The target is a MarR family transcriptional regulator from an unclassified Streptococcus.

Target sequence: MQGPFERFRLFVNLLESRARSLAKDYAVENLAGPQGVSLLYLINHQKEESYIRDIERRLKVSKSVASGLIKRMEKNGYVTIVPSQKDKRYKQVLLTDLGKTEGQRFSIFVDAIHDQLFEGISKSDIRTALHVLDRLQKNLEKGDQDV

Starting nanobody, numbered sequentially along the chain: QVQLVESGGGLVQAGGSLRLSCAASGNIPRYYILGWYRQTPGSQRELVATIVSRKNRPAGNTNYVDSVKGRFTISGDNAKNTVYLQMSSLKPEDTAVYYCNLQVVPPKKGRFTDYWGQGTQVTVSS

Predicted structure:
Amino acid sequence: MQGPFERFRLFVNLLESRARSLAKDYAVENLAGPQGVSLLYLINHQKEESYIRDIERRLKVSKSVASGLIKRMEKNGYVTIVPSQKDKRYKQVLLTDLGKTEGQRFSIFVDAIHDQLFEGISKSDIRTALHVLDRLQKNLEKGDQDV
Amino acid sequence: QVQLVESGGGLVQAGGSLRLSCAASGNIPRYYILGWYRQTPGSQRELVATIVSRKNRPAGNTNYVDSVKGRFTISGDNAKNTVYLQMSSLKPEDTAVYYCNLQVVPPKKGRFTDYWGQGTQVTVSS
């Protein structure tokens, strides 16, 4: 019998394979992974200044990893880094016009993945599954603290 | 076939208002981006405002170019596949041809594609 870890591994591999295929249809191949997630965060938080630490929190990565990611996104033309209007000690991350359009394209790509993933599954079952995943994640985080 | 029909352009004095509309018709998928770009002679077409449309869901996020934030408002009517651009506090630099744009993956395994309207002239006199 396959154990739950092997089952999760297989699921992740299938999801990644399907997402890669759909990314080609939506012309977002270059946004796979953290750049796309960051763009999605930024287009959804345009009412306020966004900072590198907001990306740290959203992706649950270190400051140095988030800074490297934002620099790559700036090099790719998706964002610019400018002084904050609120506090000049901080730097805000601004979307370029390219970043805005690519971010919206990525958002409908995510919608398409979710439609395929959750087809025929009730909202109640989806909610339960997400709750279980949340508890599994918390159990893994406890292991890091106790070691 | 997708068709886009724009209306609402014209001549207006600085400080005035206009409302553009764009109706999309044809076989339009569940998710799409609909909005407005503009172009002056000798320049590339530039983003003005766009909105994510989702059938049977609230509309997704909106985008605006910085120069129009606070002055222009994009809104949609998903039942009519129609987008509106309410333009207020118009400035001479807003003078351009405004193009309706639909971004979509076509229903039968197509690649992401832009559809464009014919454009409507907006002229803001000082």

All structures and binding outcomes are predictions from a modelled interface, not measurements.

The first candidate is T50Q in CDR2, where threonine hydrogen-bonds to target Q104 through both backbone and side chain. Predicted association is disfavored relative to the starting design, which remains the baseline. Glutamine only grazes target T101 and Q104, so it may be too long to preserve those bonds.

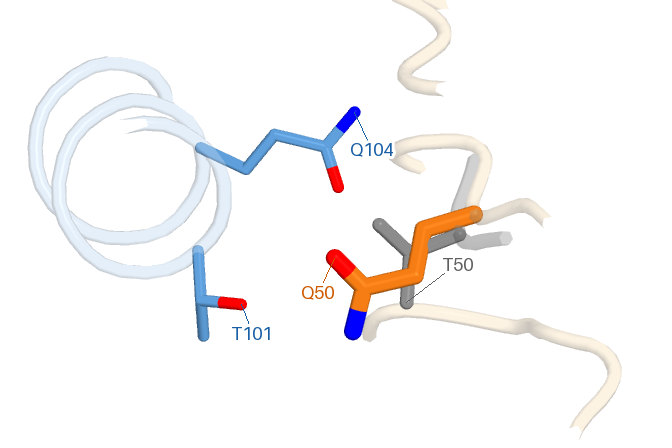
T50Q near target T101 and Q104, with the old side chain gray, the new one orange and target residues blue. The close-ups each come from a single predicted structure, whose polar contacts are dashed; some don't hold up in repeat predictions, and the text doesn't count them.

R30K+G110R changes a CDR1 arginine paired with target D115 and a CDR3 glycine that skims target D25. With these replacements, the binder is expected to bind better, and this becomes the baseline. K30 keeps the salt bridge, while R110 lies against D25 and pairs with its charge. That pairing plausibly outweighs the contacts binder R111 loses, though neither replacement is tested alone.

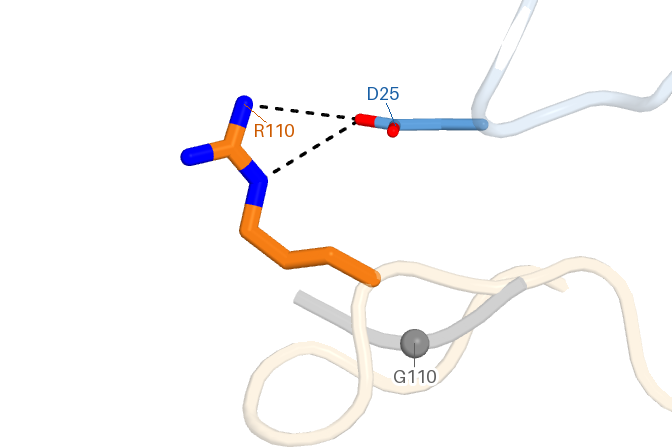
G110R beside target D25.

V105W replaces a CDR3 valine resting on target D25 and Y26. Predicted affinity: much worsened. Tryptophan keeps both neighbors and also reaches target A27, so the contacts do not explain the drop.

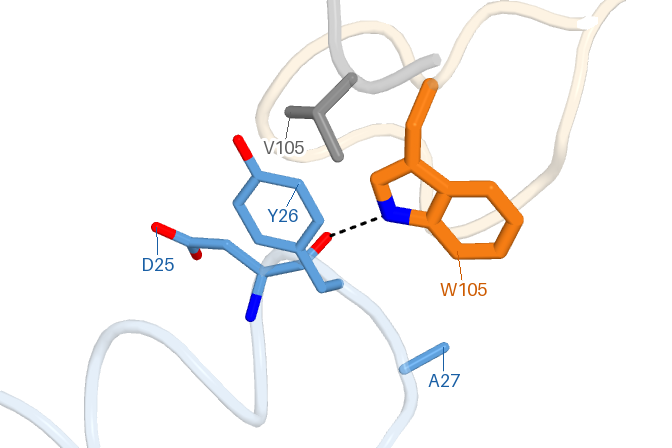
V105W with target D25, Y26 and A27.

K30M+I33E+V105T alters the lysine paired with target D115, a CDR1 isoleucine against target Q104 and I108, and the valine on target D25 and Y26. Modelled association is strongly disfavored relative to the baseline. No reliable bound arrangement emerges. A charge beside nonpolar I108 could be costly, but the effects cannot be separated.

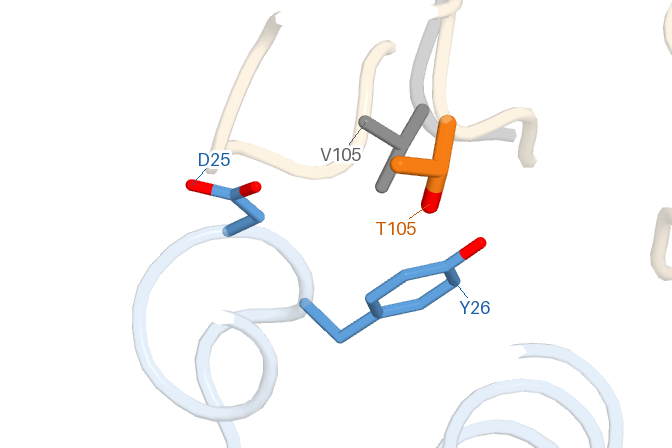
V105T laid onto the baseline pose, near target D25 and Y26.

F112N removes a CDR3 ring that sits against target Y26 and R105, at a position whose backbone hydrogen-bonds to that of target D25. The binder is predicted to bind far worse. Asparagine finds no lasting contact, the binder shifts, and its R110 loses the salt bridge to D25. The ring probably anchors this loop.

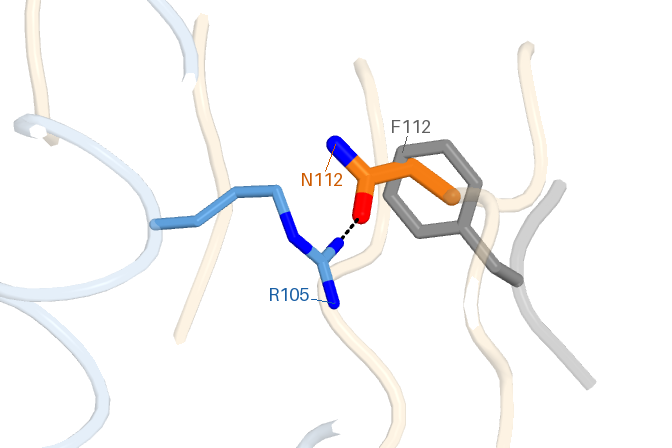
F112N near target R105, with the old binder laid onto the new pose.

K30E+F112I reverses the charge facing target D115 and replaces the ring on target Y26 and R105. Computed affinity: worsened. E30 has no stable partner and I112 only brushes R105, although binder R54 picks up D115. Charge repulsion and lost aromatic packing may both contribute.

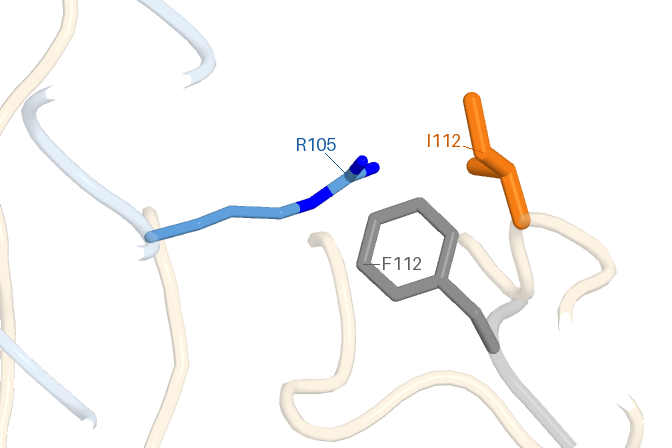
F112I near target R105, with the old binder overlaid on the new pose.

F112R exchanges the same ring on target Y26 and R105 for a long, positive side chain. Predicted association is heavily disfavored against the baseline. Arginine bonds to the target's A27 backbone and pairs with its E102, but lies close to positive R105. Repulsion and the lost Y26 contact likely outweigh those gains.

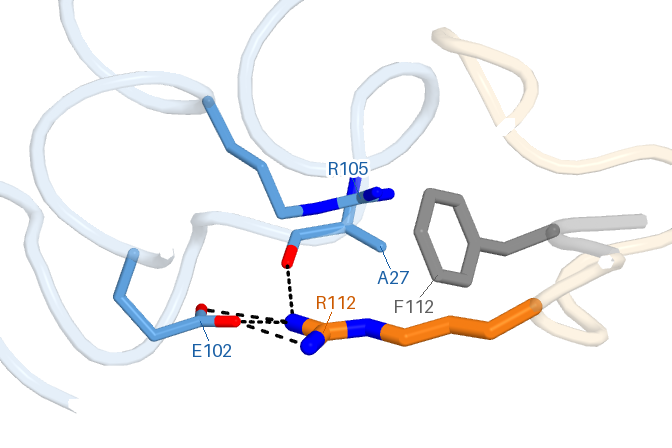
F112R with target A27, E102 and R105, the old binder laid onto the new pose.

Y31N+I33R changes CDR1. The tyrosine covers target I108, D111, A112 and D115 and hydrogen-bonds to D115, while the isoleucine meets target Q104 and I108. This candidate is expected to bind far worse. Its placement is uncertain, perhaps because both replacements strip nonpolar surface from around I108.

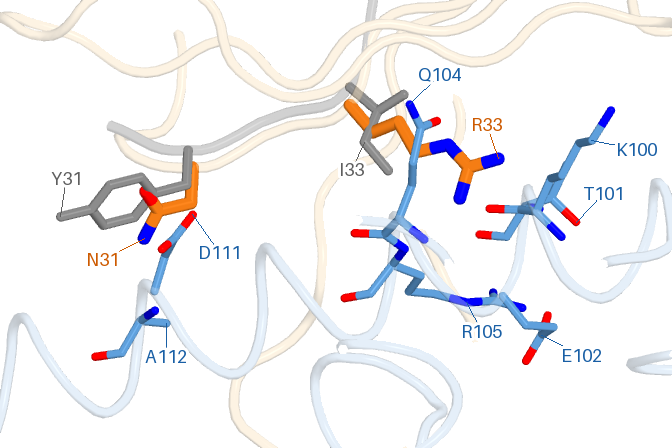
Y31N+I33R laid onto the baseline pose, near target Q104, R105, D111 and A112.

R110G+F112D removes both the arginine paired with target D25 and the ring against target Y26 and R105. Predicted affinity: sharply worsened. Neither new residue holds a contact, suggesting that CDR3 loses much of its grip.

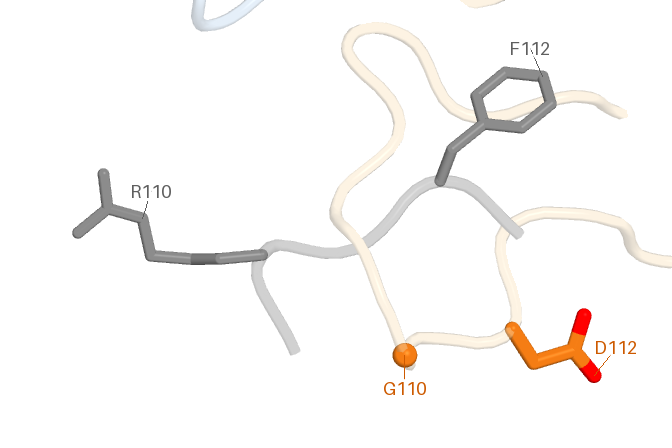
R110G+F112D with the old binder laid onto the new pose and no target residue close enough to draw.

I33L+F112I changes the residues lying on target Q104 and I108 and on target Y26 and R105, respectively. Modelled association is strongly disfavored relative to the baseline. Leucine keeps the same partners, but I112 makes no lasting contact, and binder K30 loses its bridge to target D115. Nonpolar character alone seems insufficient at 112, though leucine may share the blame.

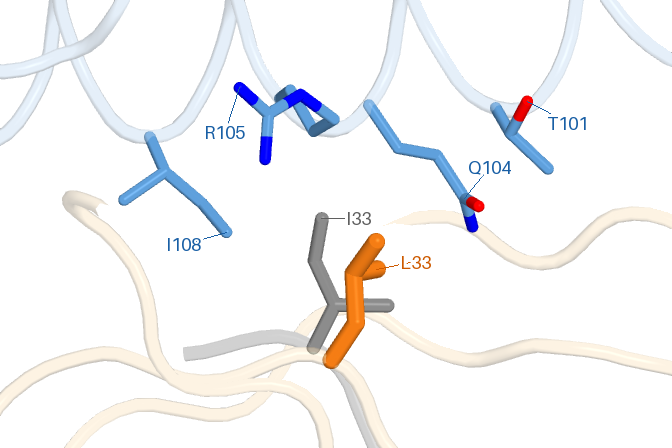
I33L among target T101, Q104, R105 and I108.

I33L+F112P repeats the replacement beside target Q104 and I108 and puts proline where phenylalanine meets target D25, Y26 and R105. The binder is predicted to bind much worse. No dependable complex is modelled. Proline lacks both an aromatic ring and a backbone NH, and either absence could matter, but its effect is not isolated.

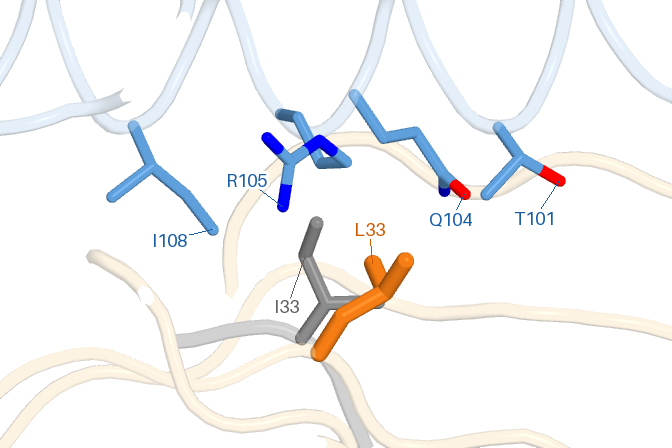
I33L with target Q104, R105 and I108.

Y31T+Y32S+I51P replaces the tyrosine on target I108, D111, A112 and D115, along with residues that lightly touch target I108 and Q104, respectively. Computed affinity: greatly worsened. With no trustworthy pose, the cause is unclear. Lost aromatic packing or a proline-distorted CDR2 strand could be responsible.

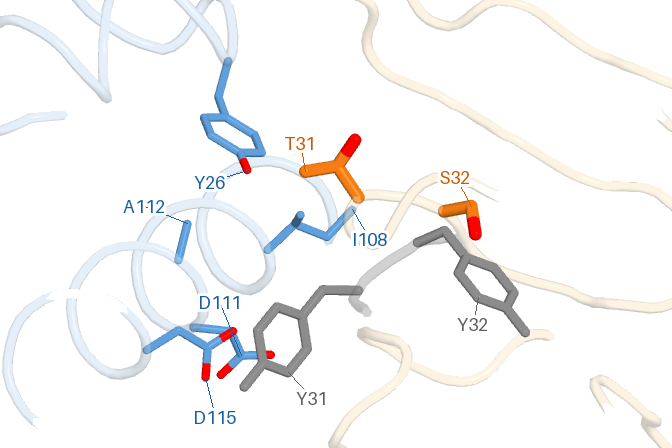
Y31T+Y32S near target Y26, I108, D111, A112 and D115.

R57H changes a CDR2 arginine in marginal contact with target D111. Predicted association falls far below the baseline. Histidine has no steady partner. Losing positive charge near an acidic patch may matter, but so small a contact change hardly explains the result.

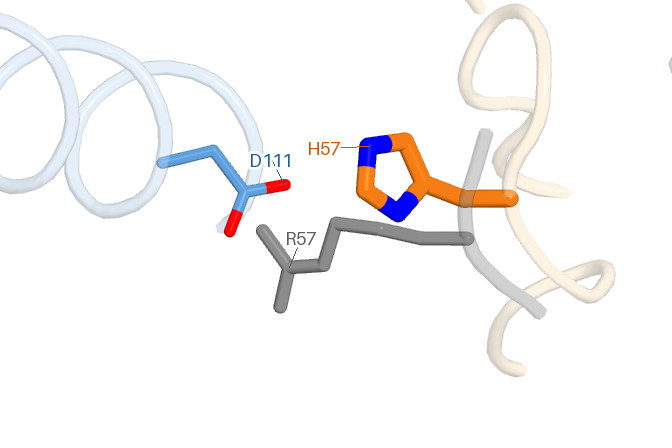
R57H near target D111.

F112W enlarges the ring on target Y26 and R105, where the binder's backbone bonds to target D25. With this replacement, the binder is expected to bind better, and it becomes the baseline. Tryptophan keeps Y26 and R105, reaches target I108, and hydrogen-bonds to the Y26 backbone in place of the D25 bond. The broader ring likely fills this site more fully.

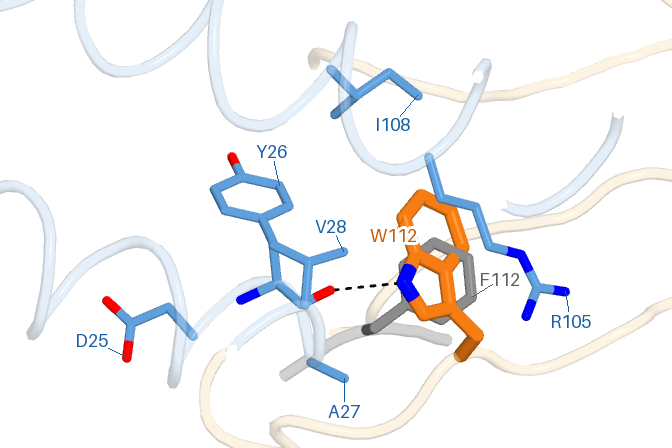
F112W among target D25, Y26, R105 and I108.

Q103D+V105P+P106N alters CDR3, where glutamine hydrogen-bonds to target R105, valine rests on target Y26, and proline has no stable contact. Predicted affinity: improved, and all three carry forward. D103 forms a salt bridge with R105, P105 stays on Y26, and N106 skims target D25, which binder P107 now lies against. Charge pairing and a reshaped loop may both help, but no single replacement can be credited.

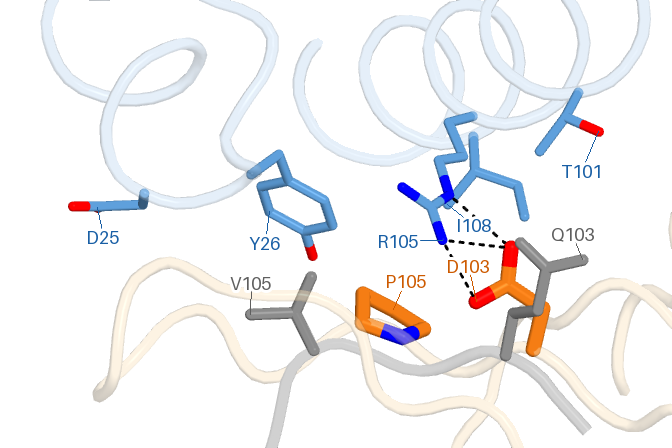
Q103D+V105P with target D25, Y26 and R105.

R111S shortens a CDR3 arginine that only grazes target D25 and A27. Modelled association is on par with the baseline, which is kept. Serine grazes the same residues, suggesting that this side chain contributes little.

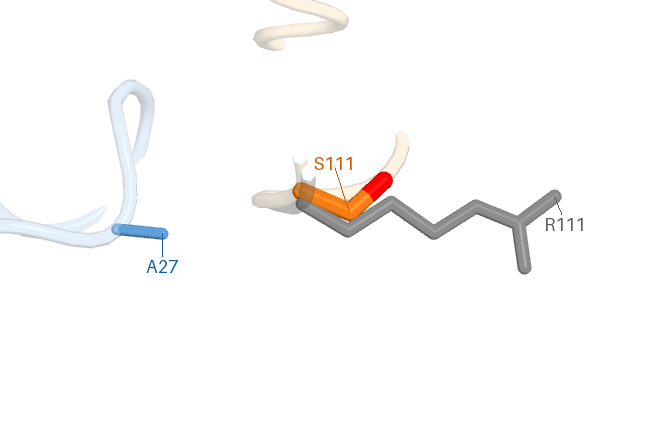
R111S beside target A27.

The best design carries R30K+Q103D+V105P+P106N+G110R+F112W. It is predicted to bind far better than the start, with a confidently modelled interface.

Final sequence: QVQLVESGGGLVQAGGSLRLSCAASGNIPKYYILGWYRQTPGSQRELVATIVSRKNRPAGNTNYVDSVKGRFTISGDNAKNTVYLQMSSLKPEDTAVYYCNLDVPNPKKRRWTDYWGQGTQVTVSS

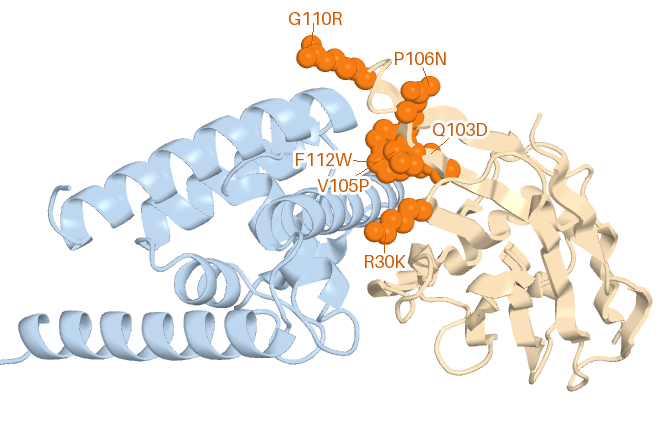
The final complex, with the target pale blue, the binder pale orange and side chains that differ from the start as orange spheres.

The predictions favor a large aromatic residue at binder position 112, with tryptophan the best of those tried, against target Y26, R105 and I108. Binder Y31, I33 and V52 add packing around I108, while a compact residue at binder 105 rests on Y26. Binder T50 and framework residues 61 to 64 supply hydrogen bonds around target Q46, K100 and Q104.

Around this core, the favored design matches the target's charges: binder K30, R54 and R57 face the acidic target D111 and D115, binder R110 meets target D25, and binder D103 meets target R105. The predictions argue against nonaromatic residues at binder 112, tryptophan at 105, glutamine at 50 and histidine at 57. Small polar residues at 31 and charges at 33 also look unfavorable, although they appear only in combined replacements.